Designing a minibinder against a Paracoccaceae DUF3576 protein

A tryptophan sits in a loop of the target, a DUF3576 domain-containing protein from Paracoccaceae, with an aspartate beside it and largely nonpolar strands elsewhere in the site. The binder has 90 residues. Nothing here has been made or tested: all structures and outcomes are computed.

Target sequence: MKMLFKHPLRFAPILALALAGCSGGLFKRADPNTLEPEGGYIEARIDSRTLVDSVTAISLSRTPGGLIVRATGLPPTQGYWDVGLARDRSDDVPNGTRRYRFVGRPPVDVSGNPIPATVGTATSRQVDAAVFIPDTELNELRQIIIVGAQGSRTARR

Starting binder: MLELDLSDDNYATLTVLFSPEENRARFVLRFDGKIEVEEKEAKDLDEVKEKAIEEVRRRVDADFVEVIIINPNVYGGLISLTLFFFFARR

The two are predicted to dock like this:
């Protein structure tokens, strides 16, 4: 059963001109190996990533099998990586709503040590993130909220 | 503290930070409520992608995964990207 193993070249060209930068955010002490839990388990319930400052766009795309939610966020500096939409499953999330936190990490080297981060321009800082919601979970979904540190953006279906 | 995002079992994300100068990459896989971090050797971006797909297939028992690359970036001499894996019907 190995049919679609080869792919994808749906590669966007990799290229942005990178600018050296400095970030204000360091991860807490759980550190360059940040995701190593004590005791060797990785099911910690706390996401250690940092909220981006603002969410500048949300787009919803139907695909066979579900909905792709894509968002654009604006971090405080260039070089943010490990970007994602972390689902907020707090009890205060209303029925019919999915709420996500737009998170990422400040720039580091491969060993996890901070490297300089510059503010740059808004365009040079922007990052994208996505999640997938399968059809079986779309039934009562009426809105998606994506949260940044300075505000939220809502997409309605 | 924000609650950990327990990614659904319908998709996985593998974020990558790659140093072509050091031939080293850091992989962060999120799937099925779990996060795994590993370092891999890689000489170029093609090998990074091969090893990324290989790592997901080792950890995810799924026959078909579509791979989309999002957020490609170069910063500080490093290449970052996210491989987004999901089941696609077509």
């Amino acid at each position: 059963m190995k049919m679609l193993f080869k792919h994808p070249l749906r590669f966007a060209p990799i290229l942005a001109l990178a600018l050296a930068g400095c970030s204000g955010g360091l991860f807490k002490r759980a550190d360059p190996n940040t995701l190593e839990p004590e005791g060797g388990y990785i099911e910690a319930r706390i996401d250690s990533r940092t909220l981006v400052d603002s969410v500048t766009a949300i787009s919803l795309s139907r695909t066979p099998g579900g909905l792709i939610v894509r968002a654009t966020g604006l971090p405080p500096t260039q070089g943010y990586w490990d970007v994602g939409l972390a689902r907020d499953r707090s009890d205060d999330v209303p029925n019919g709503t999915r709420r996500y936190r737009f998170v990422g990490r400040p720039p580091v080297d491969v060993s996890g040590n901070p490297i300089p981060a510059t503010v740059g321009t808004a365009t040079s800082r922007q990052v994208d993130a996505a999640v997938f919601i399968p059809d079986t979970e779309l039934n009562e979904l009426r809105q998606i909220i994506i949260v940044g540190a300075q505000g939220s953006r809502t997409a309605r279906r | 503290m924000l609650e950990l995002d327990l990614s659904d079992d319908n998709y996985a994300t593998l974020t990558v930070l790659f140093s072509p100068e050091e031939n080293r990459a850091r992989f962060v896989l999120r799937f099925d409520g779990k996060i795994e971090v590993e370092e891999k050797e890689a000489k170029d971006l093609d090998e990074v992608k091969e090893k990324a797909i290989e790592e997901v297939r080792r950890r995810v028992d799924a026959d078909f995964v579509e791979v989309i690359i999002i957020n490609p970036n170069v910063y500080g001499g490093l290449i970052s990207l996210t491989l987004f894996f999901f089941f696609a019907r077509r």

Each variant is built on the best design so far, the incumbent, and compared with it. Substitutions are always in the binder. The modelled pose generally moves a little or a lot, so contacts can also change away from a substitution.

1. Problem: Do L78→T and I79→R give the target a stronger predicted partner than the incumbent? Solution: No, a weaker one. In the binder's sixth strand, L78 rests against target D109, whereas the shorter threonine only grazes that loop. Position 79 makes no lasting contact either way. Binder N71 also loses its hold on target V127 and D128. Reduced packing may explain the result, but neither substitution is isolated.

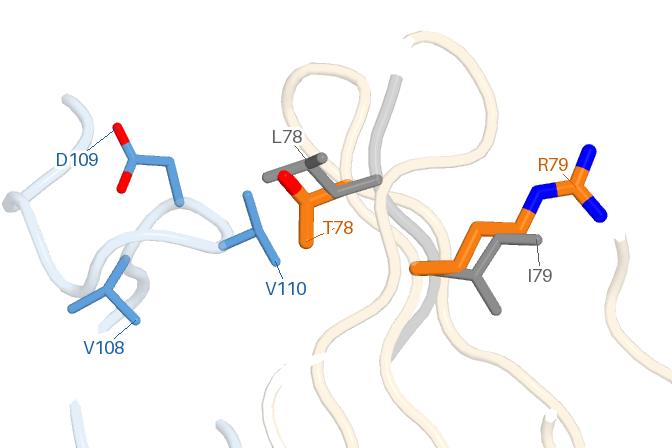
L78→T and I79→R near target V108, D109 and V110, with the old binder overlaid on the new pose, old side chains gray, new ones orange and target residues blue. Throughout, dashed lines are the polar contacts of just the one model drawn; the text counts only contacts that most of the models share.

2. Problem: Would a variant with Y75→S and F84→V lose grip on the target? Solution: No, its predicted grip stays about the same. Y75, in the fifth strand, lies against target Q78, G79, P107 and I115 and hydrogen-bonds to the backbone of P116 and T118. Serine retains only Q78. In the sixth strand, valine gives up most of F84's contact with target A130 and V131. New contacts may compensate, including binder S80 against target W81.

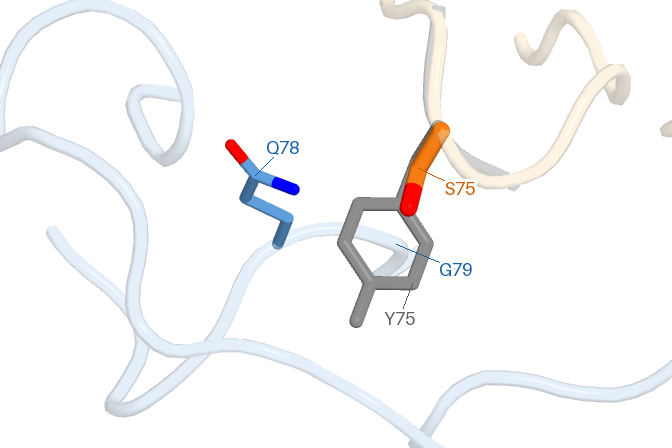
Y75→S beside target Q78 and G79, with the old binder overlaid on the new pose.

3. Problem: Would F84→L leave the binder binding any differently? Solution: Essentially no differently, by prediction. Leucine hardly reaches target A130, where the ring covers both A130 and V131. Binder I70 picks up A130, however, which suggests that a neighbor can stand in for the ring.

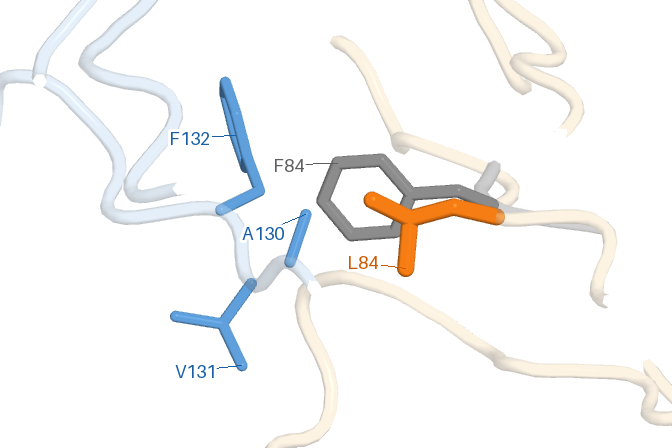
F84→L with target A130, V131 and F132.

4. Problem: How would binding shift with S19→F and E66→F? Solution: It is predicted to weaken sharply. S19, in the first strand, just brushes target V110, while phenylalanine presses on D109 and V110. Position 66, in the fourth strand, goes from no steady contact to skimming target P64. Binder L17, R24 and R26 lose contacts with target V108, S111 and W81, respectively. The ring at 19 may displace them, though either substitution could be responsible.

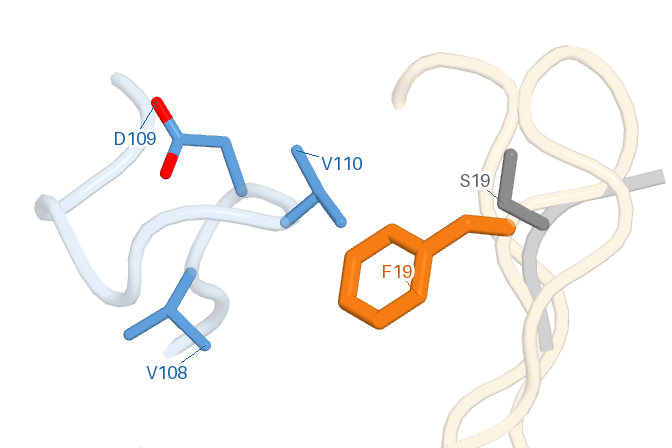
S19→F with target V108, D109 and V110, the old binder overlaid on the new pose.

5. Problem: Is L6→D predicted to enhance affinity, reduce it or be neutral? Solution: Neutral. In the first helix, leucine only grazes target R89, and aspartate only grazes R87. An acid could pair with arginine, but no salt bridge forms here.

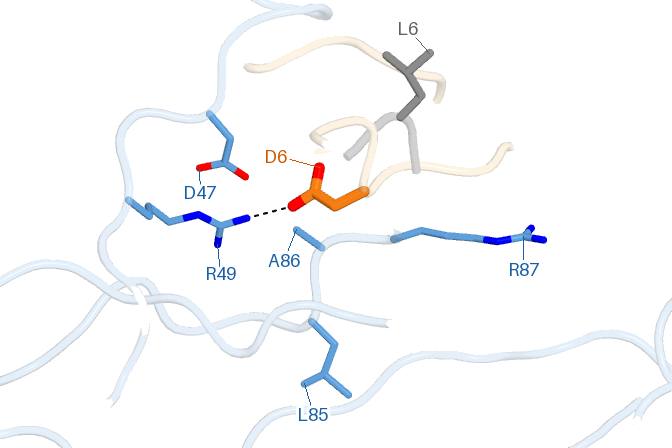
L6→D near target D47, R49 and R87.

6. Problem: Does E39→L give the target a stronger partner? Solution: No, an equivalent one in the model. This third-strand glutamate lightly touches target V110 and S111, and leucine lightly touches V110. Nonpolar surface probably adds little at such a distance.

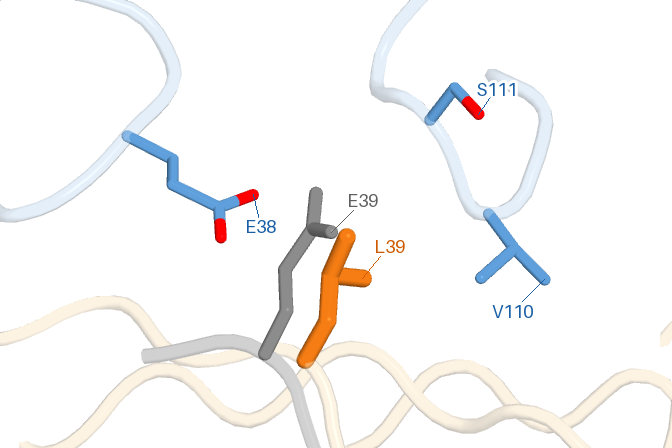
E39→L near target V110 and S111.

7. Problem: Would a variant with R30→Q and L78→A lose grip? Solution: Yes, its predicted grip loosens greatly. R30, in the second strand, forms a salt bridge with target D82 and leans on R49, despite the like charges of R49 and R105. Uncharged glutamine scarcely reaches D82 or R49. Alanine at 78 also loses target D109, so both losses may contribute.

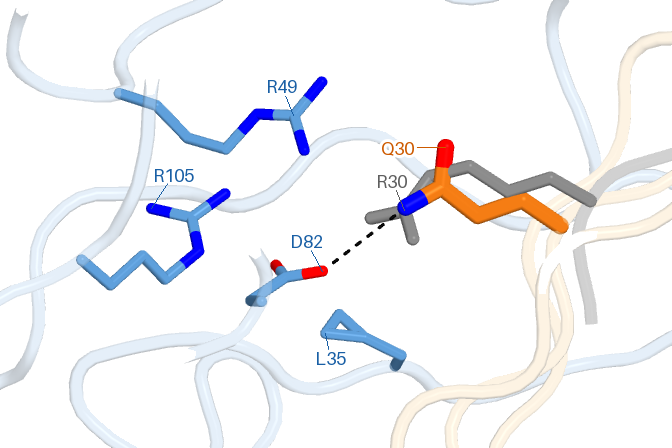
R30→Q among target R49, D82 and R105.

8. Problem: Would V28→N and Y75→I change how the binder binds? Solution: Yes, predicted binding is far weaker. Second-strand V28 normally sits against target W81, and asparagine is a polar replacement beside that ring. Isoleucine lacks the hydroxyl and reach of Y75. The variant cannot be placed reliably on the target, so its contacts are unknown and these explanations remain guesses.

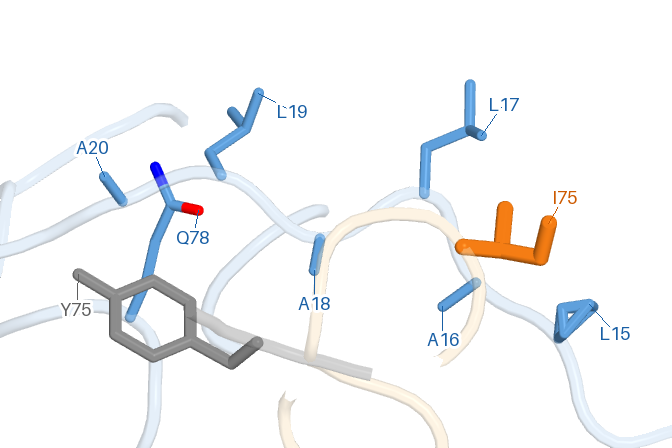
Y75→I with target Q78 and residues L15 to A20, the variant overlaid on the earlier design's pose.

9. Problem: How would binding shift with T15→S? Solution: It would probably strengthen. First-strand T15 touches and hydrogen-bonds to target D82. Serine keeps both interactions and also meets W81, although binder R26 loses a hydrogen bond to the target's S111 backbone. Dropping a methyl group may let the strand settle more comfortably. This variant becomes the incumbent.

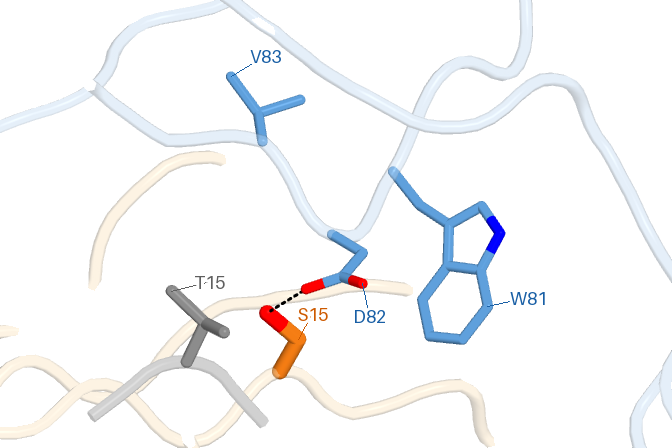
T15→S with target W81, D82 and V83.

10. Problem: Is Y75→Q expected to enhance affinity, reduce it or be neutral? Solution: It is expected to reduce it. Glutamine hydrogen-bonds to target Q78 and still touches G79, but loses P107, I115 and the hydrogen bonds to P116 and T118. Tyrosine seems better at spanning these two loops, although the serine variant tolerates its loss alongside F84→V.

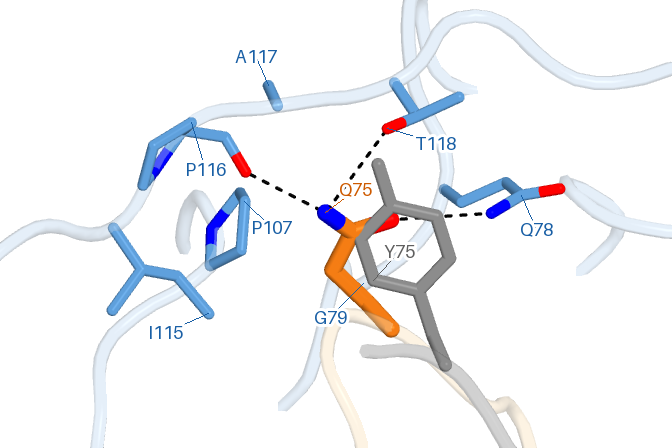
Y75→Q with target Q78, G79, P107, I115, P116 and T118.

11. Problem: Does L4→Q give the target a stronger partner? Solution: No, the prediction is an equivalent one. In the incumbent's opening loop, L4 makes a backbone hydrogen bond with target R45 and touches D47, D88 and R101. Glutamine makes only glancing contacts, so this charged edge appears to contribute little.

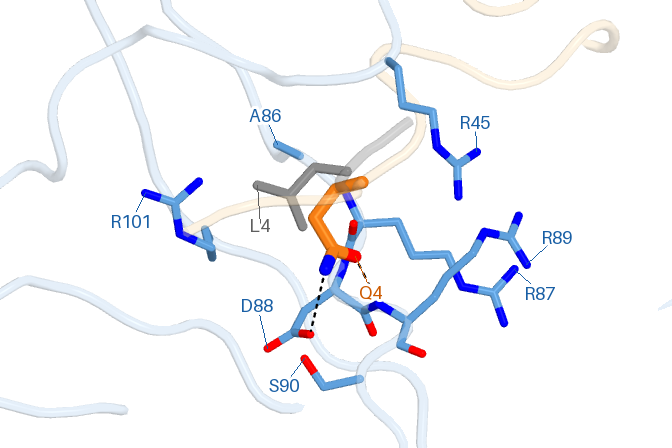
L4→Q near target R45, D88, R89 and R101.

12. Problem: Would a variant with E66→F and Y75→L lose grip? Solution: Yes, its modelled grip loosens. Leucine keeps tyrosine's packing on target Q78, G79, P107 and I115, but none of its hydrogen bonds. F66 gains target T63, while binder Y11 and F84 both lose target F132. The missing hydroxyl may matter, but so may the rearrangement along the strands.

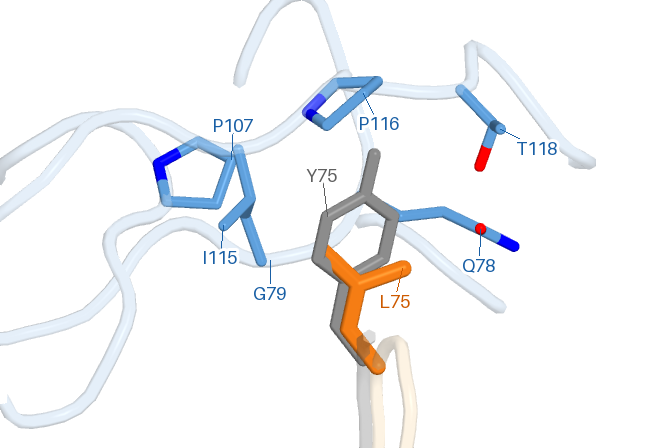
Y75→L with target Q78, P107, I115, P116 and T118, the old binder overlaid on the new pose.

13. Problem: Would E3→D leave binding any different? Solution: Essentially no different in the model. Glutamate in the opening loop brushes target R45 and R89, while aspartate rests against R89. The charge is unchanged, and no salt bridge appears.

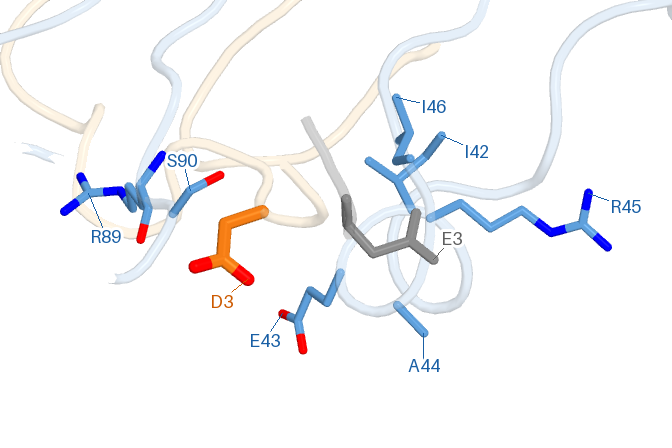
E3→D near target R45 and R89.

14. Problem: How would binding shift with F84→L and F86→I? Solution: It is predicted to strengthen. In the sixth strand, I86 retains the ring's contacts with target I68 and F132, while L84 largely withdraws from A130, V131 and F132. Binder I70 now meets target A129 and A130, and binder E66 hydrogen-bonds to target T63. Smaller side chains may let the strands fit better. F84→L alone is neutral in an earlier background and F86→I is never tried alone, so the credit goes to the pair. Both join S15 in the new incumbent.

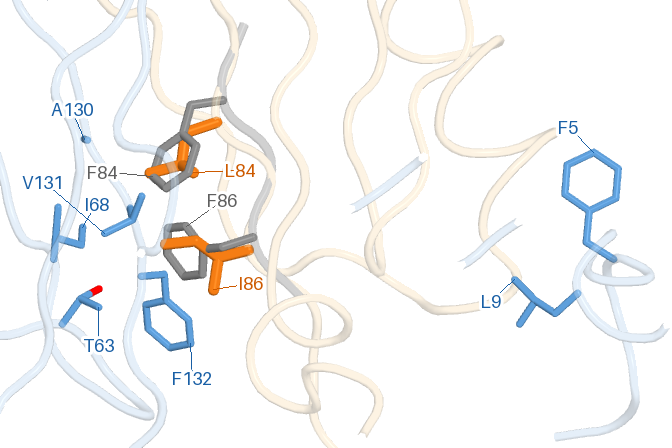
F84→L and F86→I with target T63, I68, A130, V131 and F132.

15. Problem: Is G33→I predicted to enhance affinity, reduce it or be neutral? Solution: It is predicted to reduce it severely. G33, in the loop between the second and third strands, lightly touches target A44. The variant has no dependable pose, so contacts cannot explain the loss. A branched side chain may strain a turn that relies on glycine's flexibility.

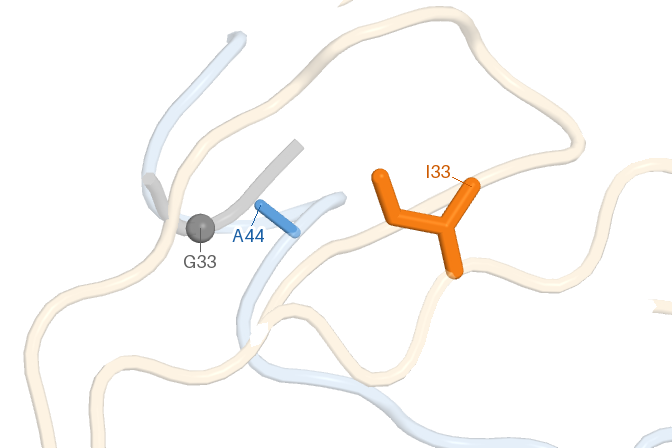
G33→I beside target A44, the variant overlaid on the earlier design's pose.

16. Problem: Does N10→S give the target a stronger partner? Solution: No, an equivalent one by prediction. At the end of the first helix, both small polar residues lie against target F132 and P134. Binder D8 comes near the like charge of target E137, with no evident net cost.

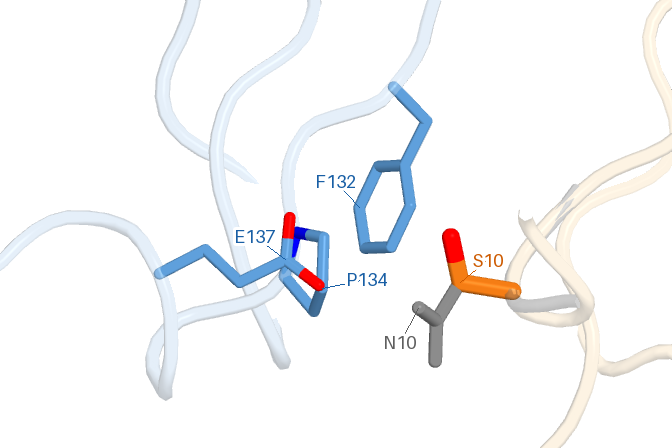
N10→S with target F132, P134 and E137.

17. Problem: Would a variant with N10→S and N73→R lose grip? Solution: No, its predicted grip is about the same. Serine again keeps target F132 and P134. Fifth-strand N73 has no lasting contact, whereas arginine forms a salt bridge with target D128 and a hydrogen bond to the Q126 backbone. The contacts do not explain the lack of gain, though exposed polar pairs often barely repay the cost of shedding water.

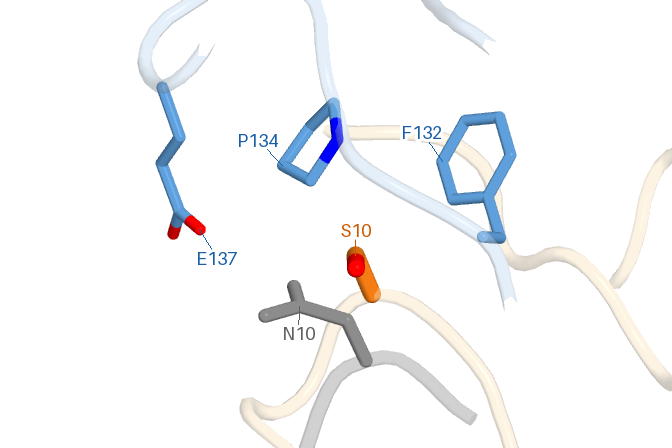
N10→S with target F132, P134 and E137, in the variant that also carries N73→R.

The best design is variant 14, carrying T15→S, F84→L and F86→I. It is predicted to bind better than the start, and its interface is modelled with confidence.

Final binder: MLELDLSDDNYATLSVLFSPEENRARFVLRFDGKIEVEEKEAKDLDEVKEKAIEEVRRRVDADFVEVIIINPNVYGGLISLTLLFIFARR

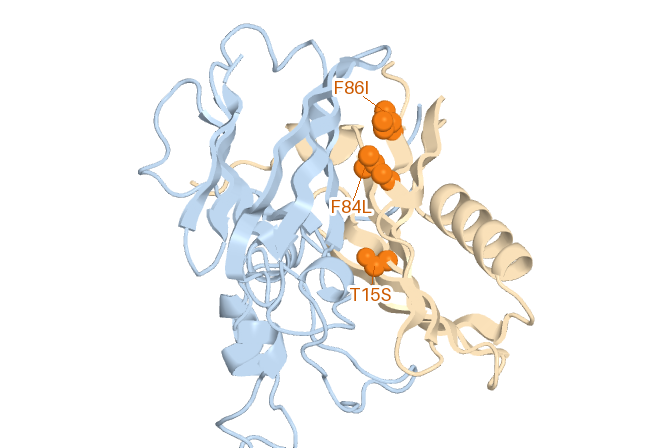
The whole final complex, with the target pale blue, the binder pale orange and side chains that differ from the start as orange spheres.

The predictions favor a binder that surrounds target W81 and D82, with nonpolar L17 and V28 and the long arm of R26 against the ring, a small hydroxyl at 15 bonding to the acid, and R30 forming salt bridges with target D82 and D47. Along the target loop from P107 to T118, they favor leucine at binder position 78 and tyrosine at 75, which both packs and hydrogen-bonds. Against the target's strands, they favor aliphatic I70, L84 and I86, with binder Y11 on target V131 and F132.

They disfavor isoleucine in place of binder G33 and glutamine at 75. Evidence from paired substitutions also cautions against phenylalanine at 19 or 66, shrinking L78, removing R30's charge and making V28 polar. The changes tried at binder positions 3, 4, 6, 10, 39 and 73 bring no predicted gain, even when they add a salt bridge.